# Antibody Fv design against a DUF2188 domain-containing protein from Enterobacteriaceae

Target sequence: MDNYHITKDGDKWKLQKEGNERPSKTATTKNEIVEEMREFMKDKTGSVKIHKEDGRIQEERTYQRKDDPKKSKG

Starting Fv, numbered sequentially along each chain: VH: DVQLQESGPGLVKPSQSLSLTCSVTGYSITSSKEWSWIRQFPGNKLEWMGYIFGSGRTRFNPSLKSRFSITRDTSKNQFFLKLNSVTTEDTATYYCTRDSYDDDDEDFWGQGTSVTVSS VL: DIQLTQTTSSLSASLGDRVTISCRASQDIRKYLNWYQQKPDGTVKLLIYYASNLASGVPSRFTASGSGRDYSLAISNLEQEDIATYFCQQSYDRPYTFGGGTKLEIK

A model of the two together, with the target as the first chain:
Amino acid sequence: MDNYHITKDGDKWKLQKEGNERPSKTATTKNEIVEEMREFMKDKTGSVKIHKEDGRIQEERTYQRKDDPKKSKG
Amino acid sequence: DVQLQESGPGLVKPSQSLSLTCSVTGYSITSSKEWSWIRQFPGNKLEWMGYIFGSGRTRFNPSLKSRFSITRDTSKNQFFLKLNSVTTEDTATYYCTRDSYDDDDEDFWGQGTSVTVSS
Amino acid sequence: DIQLTQTTSSLSASLGDRVTISCRASQDIRKYLNWYQQKPDGTVKLLIYYASNLASGVPSRFTASGSGRDYSLAISNLEQEDIATYFCQQSYDRPYTFGGGTKLEIK
């Protein structure tokens, strides 16, 4: 189970997995990063804590993986 | 092993359209990754052209606007570049790439394919 | 668009040397800066992501640092296989952009 956060980073918003050094996605607006998060999380099992601009947690969403992204060679 | 391989014509006449294919093995192009086209001009300048994301959403470099599109065939695990109304300024080596934003995975680049736009 | 400037377009060094390659952004890019190696045959490999993190399979003699607008890549104990052109690339804002490259030659 993977835990992600959506936070503001400068004049951008980022989606980042807990423990990672690099953000998974960035976007200019909060609405945009939320839409990108939905697309990003469709093949993952985990949670996303969505923060306000002031850093407080606004909400949390949970996801269940539907497909394996790795393609079989056979 | 994830591999990307570019293919297409090496010579295109001005005003025609350039079409290239990126064939991907070892990973599904519907995954949550950015599947990109990057070109390198004579003189080494690199330009990010755009990507198609696993969902099918695209983002393009504004400098290419209406001339450029990316499509895909998920059944063949391929994505495509189309660049309309080419000029000699579009002469470049074209690379397809997969960038990873999950768990610090590495990027993957194709070997590149050289395209010359000439009469 | 965010411009990245690599003021040194080429440099020569000896085997075993340490070299440093600089990259300056036209604005604060908050460590969204990658380093790529392009070998003479055209193959491209990610070396460093997010300013200072070593990509998988890259030798530890490659190091990098930076923040704000100023970033650098260092290569210690130069080897023949390090003959390449090195590019910085920012992923802070679209369109993503690259530096002009620094060609490393071994004399």

All structures and binding effects here were predicted from computer-generated interfaces, and none was measured.

## The target's N20–P23 loop

With VH S31G + VL Y50M in place, the binder was predicted to outbind the starting design. In CDR-L2, VL Y50 had rested on target E21, R22 and P23, and the flexible methionine kept R22 and P23. In CDR-H1, VH S31 had packed on target P69, whereas glycine only grazed target D43. Elsewhere, VH D107 gained a salt bridge to target R22, and VL Y92 a hydrogen bond to the target D11 backbone. Neither change could be credited alone, and both were carried forward as the current lead.

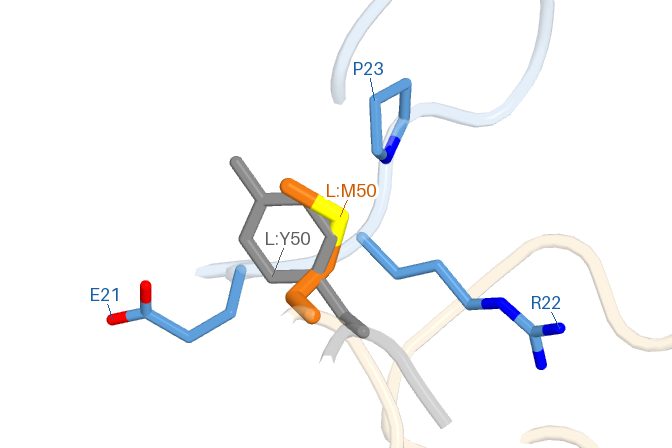
VL Y50M beside target E21, R22 and P23, with the old side chain gray, the new one orange and target residues blue. These views use one predicted model apiece and draw its polar contacts as dashes; the discussion ignores those that don't recur across predictions.

VH D102A probably impaired binding. This CDR-H3 aspartate had hydrogen-bonded to target N20, while alanine merely brushed target R22–S24 and F40. Neighboring VH D103 came close to the like-charged target D2, and VL Y92 lost its new backbone bond. The aspartate may have helped hold the loop in position, and it was retained.

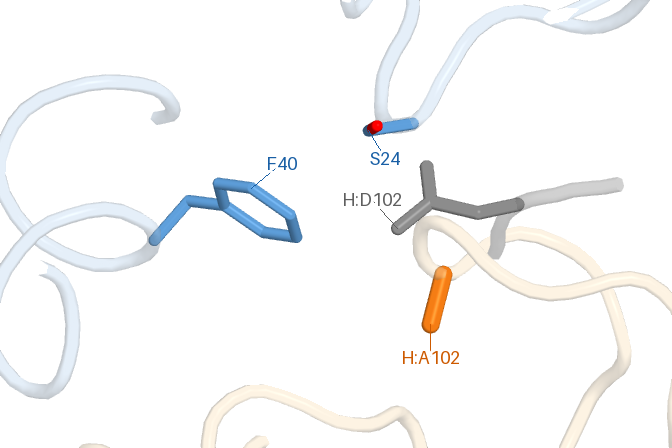
VH D102A with target S24 and F40, the old binder laid onto the new pose.

The VH D102P + VL R94Y variant's predicted affinity sank far below the current lead's. VH D102 had bonded to target N20, and VL R94 in CDR-L3 had only skimmed target T26. The variant could not be placed reliably, so its new contacts were unknown. Proline could have distorted CDR-H3, although the tyrosine may also have contributed.

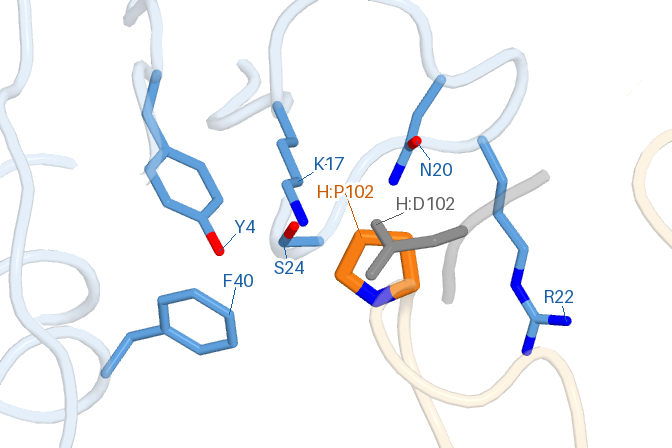
VH D102P among target Y4, K17, N20, R22, S24 and F40.

The computed verdict on VL Y49Q was reduced binding. Both residues at this framework position packed on target R22, so the contacts alone did not explain the drop. An aromatic ring plausibly offered the positively charged arginine a better surface than an amide did, and tyrosine stayed.

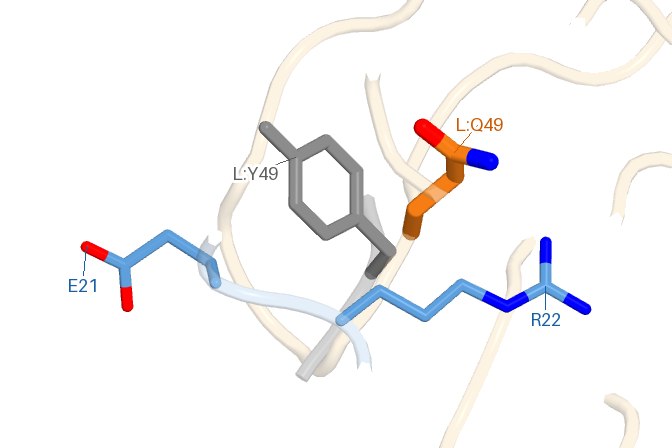
VL Y49Q next to target E21 and R22.

## The target helix and nearby loops

Introducing VH S32N + VL R30S gave looser binding in the model. Like the serine, VH N32 packed on target F40 and bonded to its backbone, but it exchanged a hydrogen bond to target D43 for packing on K44. In CDR-L1, VL R30 had lain against target D9 and G10 and formed a salt bridge with D9, whereas serine made no lasting contact. Losing that charge pair was a plausible cost, though it was not tested separately.

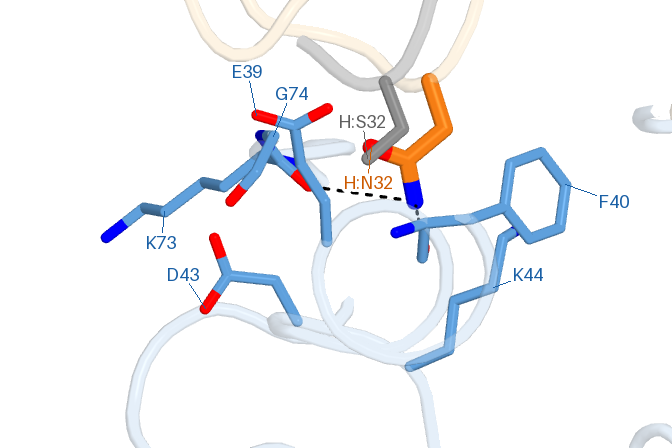
VH S32N with target E39, F40, D43, K44, K73 and G74.

With VH R57K + VL N53R in place, the binder was expected to underperform the current lead. In CDR-H2, VH R57 had formed salt bridges with E36 and E39 on the target helix. Lysine still packed on E39 but paired with target E35 instead. VL R53 packed on target E21 as the asparagine had, without gaining a salt bridge. Either change could have been responsible, and neither was kept.

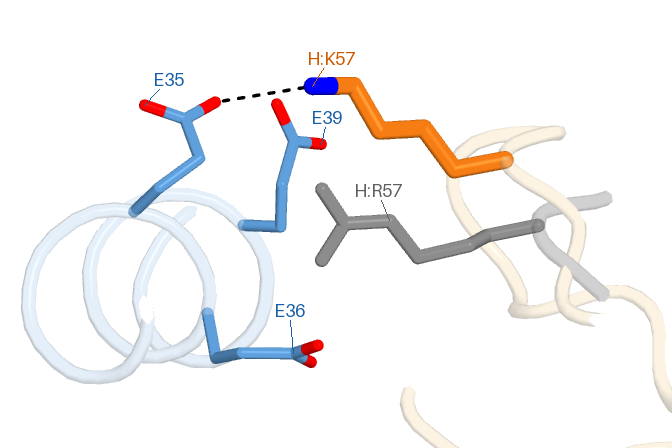
VH R57K facing target E35, E36 and E39.

VH D102N + VH D103W probably impaired binding severely. Before the change, VH D102 bonded to target N20, while VH D103 packed on target N20 and E21 and bonded to the backbone of E21 and R22. No dependable pose emerged afterward. Removing both charges and adding a bulky ring may have spoiled the fit of CDR-H3 against this loop.

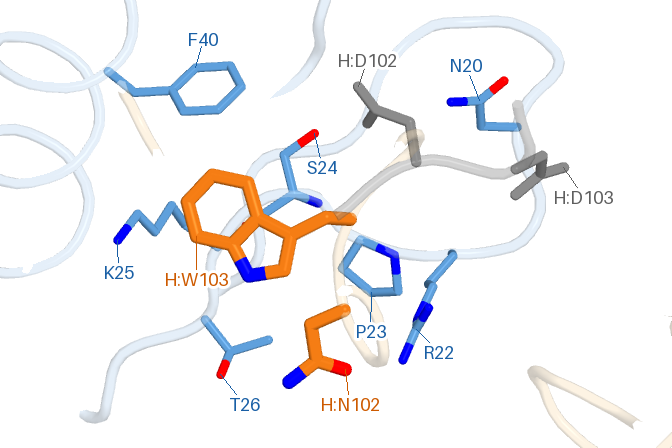
VH D102N + VH D103W, laid onto the earlier design's pose, with target N20, R22–T26 and F40.

## The S24–T26 strand and its surroundings

The VH G26L + VH Y101Q variant's predicted affinity rose above the current lead's. VH position 26 made no persistent target contact with either residue. In CDR-H3, VH Y101 had packed on target S24, K25 and F40 and hydrogen-bonded to K25. Glutamine kept F40 and bonded to S24 through its own backbone.

Around it, VH E34 gained packing on target K25, VH F53 shifted from target F40 to E36, and the VH S55 backbone bonded to target E39. VH R57 lost its E39 salt bridge, and VH S32 its bond to the F40 backbone. A slimmer residue at 101 may have let the interface resettle, but an indirect effect of leucine remained possible. The variant became the current lead.

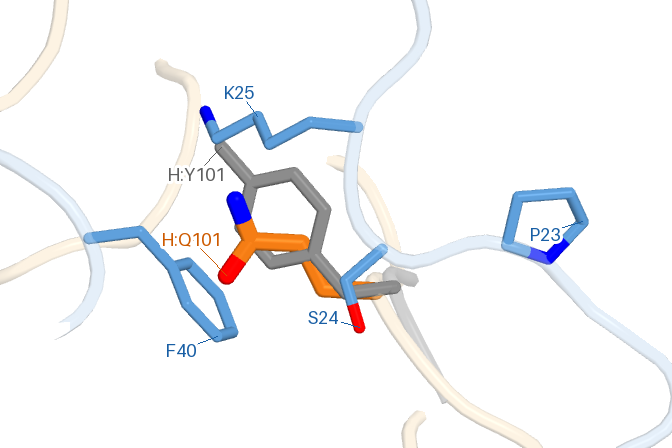
VH Y101Q beside target P23, S24, K25 and F40.

The modelled verdict on VL Y32G + VL Y49M was sharply reduced binding. VL Y32 in CDR-L1 had hydrogen-bonded to target D9 and packed on D9 and P23, while glycine scarcely reached target R22. VL M49 lost the tyrosine's packing on R22. The pose shifted, VL R30 approached the like-charged target K14, and VH S32 lost its hold on target F40 and K44. Together, the tyrosines seemed to seat VL on the target.

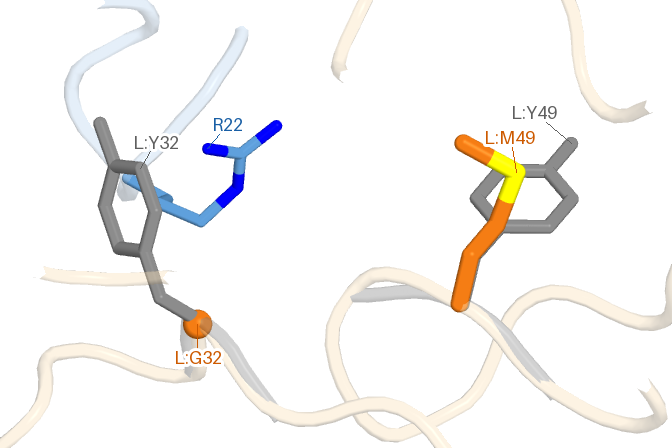
VL Y32G + VL Y49M near target R22, the old binder laid onto the new pose.

When VH E34Y + VL Y32R was introduced, predicted binding became much looser. VH Y34 still packed on target K25, but a hydrogen bond replaced the glutamate's salt bridge. VL R32 kept the packing on target P23, formed a salt bridge with D9 and bonded to T26, while VH S55 lost its backbone bond to target E39. These contacts did not clearly explain so large a drop. The lost charge pair at K25 and the lost ring at VL 32 were both candidates.

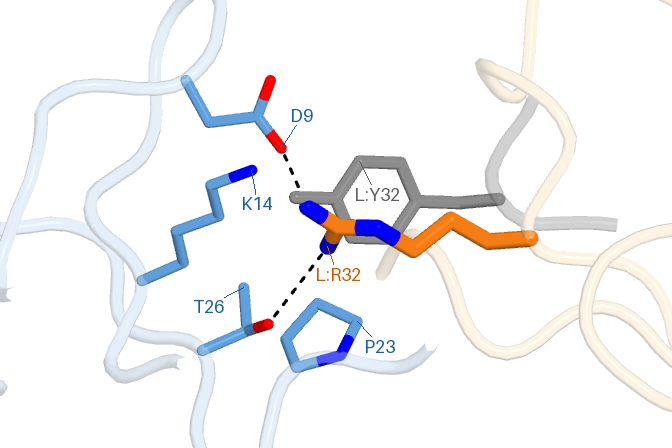
VL Y32R among target D9, K14, P23 and T26.

With VL M50Y in place, the binder appeared in the model to underperform the current lead. The restored tyrosine added target E21 to the packing on R22 and P23, and VH Y27 picked up target P69 and K70. However, VH E34 and F53 lost their packing on target K25, and F53 also left E36. The ring may have favored a less suitable seating of VH. This isolated reversal supported keeping methionine.

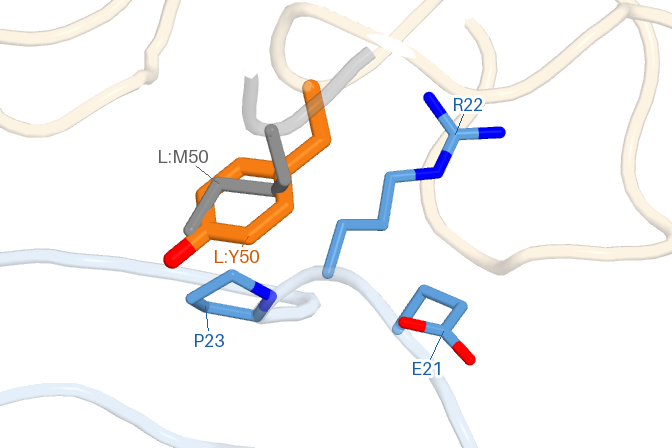
VL M50Y against target E21, R22 and P23.

## The edges of the helix and the R22 region

VH R57H probably made no difference to binding. In the current lead, the arginine only packed on target E39, and histidine did likewise, although VH R59 lost its packing on target E32. A full positive charge seemed dispensable here in this background. Arginine was left in place.

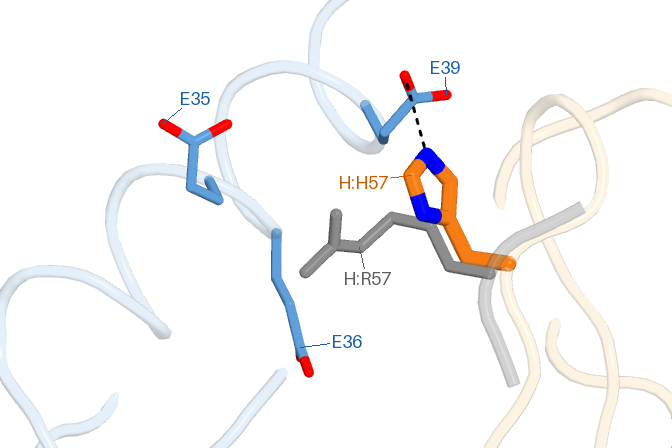
VH R57H alongside target E35, E36 and E39.

The VH S100A variant's computed affinity rose above the current lead's. The CDR-H3 serine had hydrogen-bonded to target R22, which alanine hardly contacted. The VH D103 backbone gained a bond to target N20, while VH E34 and R59 lost packing on target K25 and E32, respectively. Removing the hydroxyl may have let the loop settle better against N20, though the contacts gave only a partial explanation. This variant became the current lead.

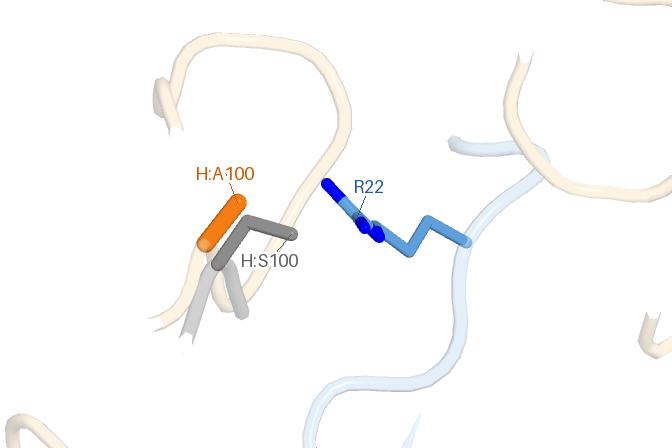
VH S100A near target R22.

The predicted verdict on VH G31S + VL S91T was essentially unchanged binding. Glycine and serine at VH 31 both just grazed target D43, and threonine in CDR-L3 gave up the serine's faint contact with target T26. Both positions looked peripheral, which further suggested that methionine had driven the first variant's gain. Neither change was adopted.

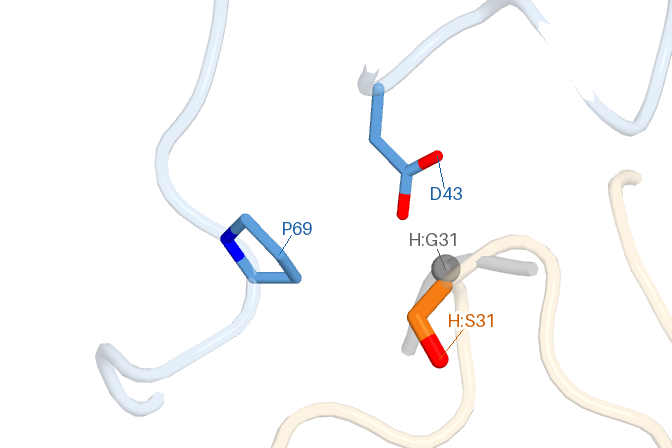
VH G31S with target D43 and P69.

Introducing VL N34R + VL S91T left modelled binding about steady. The original residues had only brushed target R22 and T26, respectively, and neither replacement engaged the target consistently. VH R57 lost a salt bridge with target E36 at no evident cost, in keeping with the histidine result. The current lead stood.

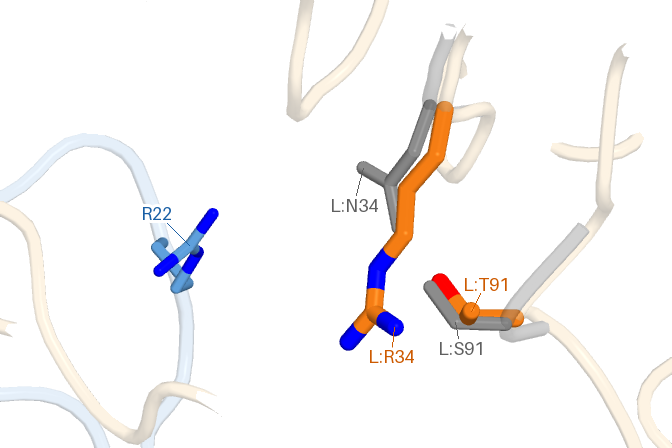
VL N34R + VL S91T near target R22.

With VH G54R in place, the binder was predicted to underperform the current lead. The CDR-H2 glycine had scarcely met target E39. Arginine packed on target E39 and K42, bonded to the E39 backbone and formed a salt bridge with D43. Yet VH S55 traded its hydrogen bonds to E39 for simple packing, and VH R57 lost its packing there. The new side chain apparently displaced better interactions than it supplied, or strained a turn suited to glycine.

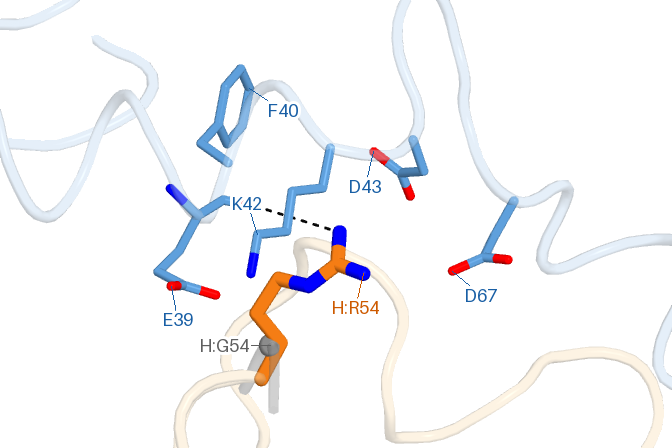
VH G54R among target E39, F40, K42, D43 and D67.

VH D107E probably had no appreciable effect on binding. The CDR-H3 aspartate no longer held a stable target contact in the current lead, and the longer glutamate found none either. Aspartate was retained.

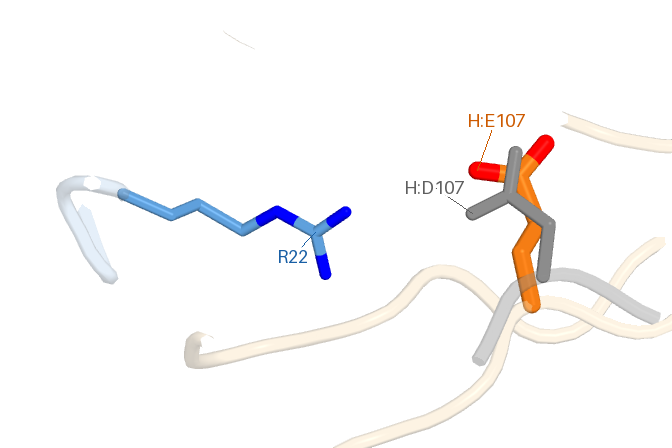
VH D107E with target R22.

The VL R30G + VL M50Y variant's expected affinity sank below the current lead's. Glycine gave up the packing on target D9 and G10 and the D9 salt bridge. Tyrosine again added target E21, and VH F53 again left target K25. VH R57 and R59 also lost salt bridges to target E36 and E32, respectively. Because VL M50Y had been unfavorable alone, the cost of removing VL R30 remained uncertain.

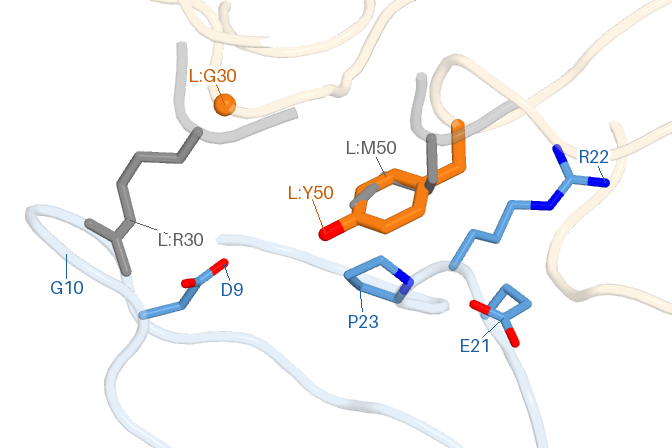
VL R30G + VL M50Y with target D9, G10, E21, R22 and P23.

## The whole interface

The best design carried VH G26L + VH S31G + VH S100A + VH Y101Q + VL Y50M. It was predicted to bind far better than the starting Fv, with a confidently modelled interface.

Final sequence: VH: DVQLQESGPGLVKPSQSLSLTCSVTLYSITGSKEWSWIRQFPGNKLEWMGYIFGSGRTRFNPSLKSRFSITRDTSKNQFFLKLNSVTTEDTATYYCTRDAQDDDDEDFWGQGTSVTVSS VL: DIQLTQTTSSLSASLGDRVTISCRASQDIRKYLNWYQQKPDGTVKLLIYMASNLASGVPSRFTASGSGRDYSLAISNLEQEDIATYFCQQSYDRPYTFGGGTKLEIK

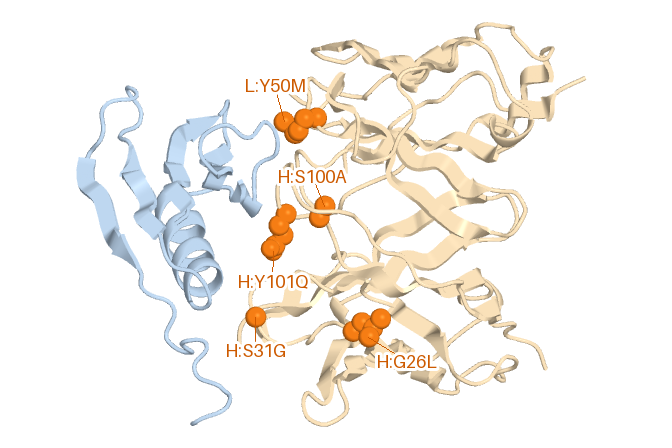
The final complex, with the target pale blue, the binder pale orange and side chains that differ from the start as orange spheres.

At the target's N20–P23 loop, the predictions favored aromatic VL Y49 against R22 and flexible VL M50 across R22 and P23. In CDR-H3, they favored small, nonpolar VH A100 and the aspartates at VH 102 and 103. VH D103 bonded to the loop's backbone, while VH D102 had no steady contact in the final model and may have shaped CDR-H3. VH Q101, whose backbone bonded to target S24, was favored only in combination with VH L26.

Elsewhere, the preferred designs matched the target's charges, though these pairs were not tested individually. Acidic VH E34 and VL D93 met target K25 and K12, while basic VL R30 met D9 and VH R59 met E32 and E36. VL Y32 spanned target D9, P23 and T26, and VH F53 lay across K25 and the helix. Small residues suited the helix's end, with VH S32 at target F40, D43 and K44, and VH G54 leaving VH S55 free to bond to E39.

The predictions disfavored tyrosine at VL 50, arginine at VH 54 and the tested replacements of VL Y49 and VH D102, as well as pairs that removed VL Y32 or R30. They tolerated the changes tried at VH 31 and 107 and VL 34 and 91, and histidine at VH 57. An added contact was not favored when it came at the expense of its neighbors' hold on the target.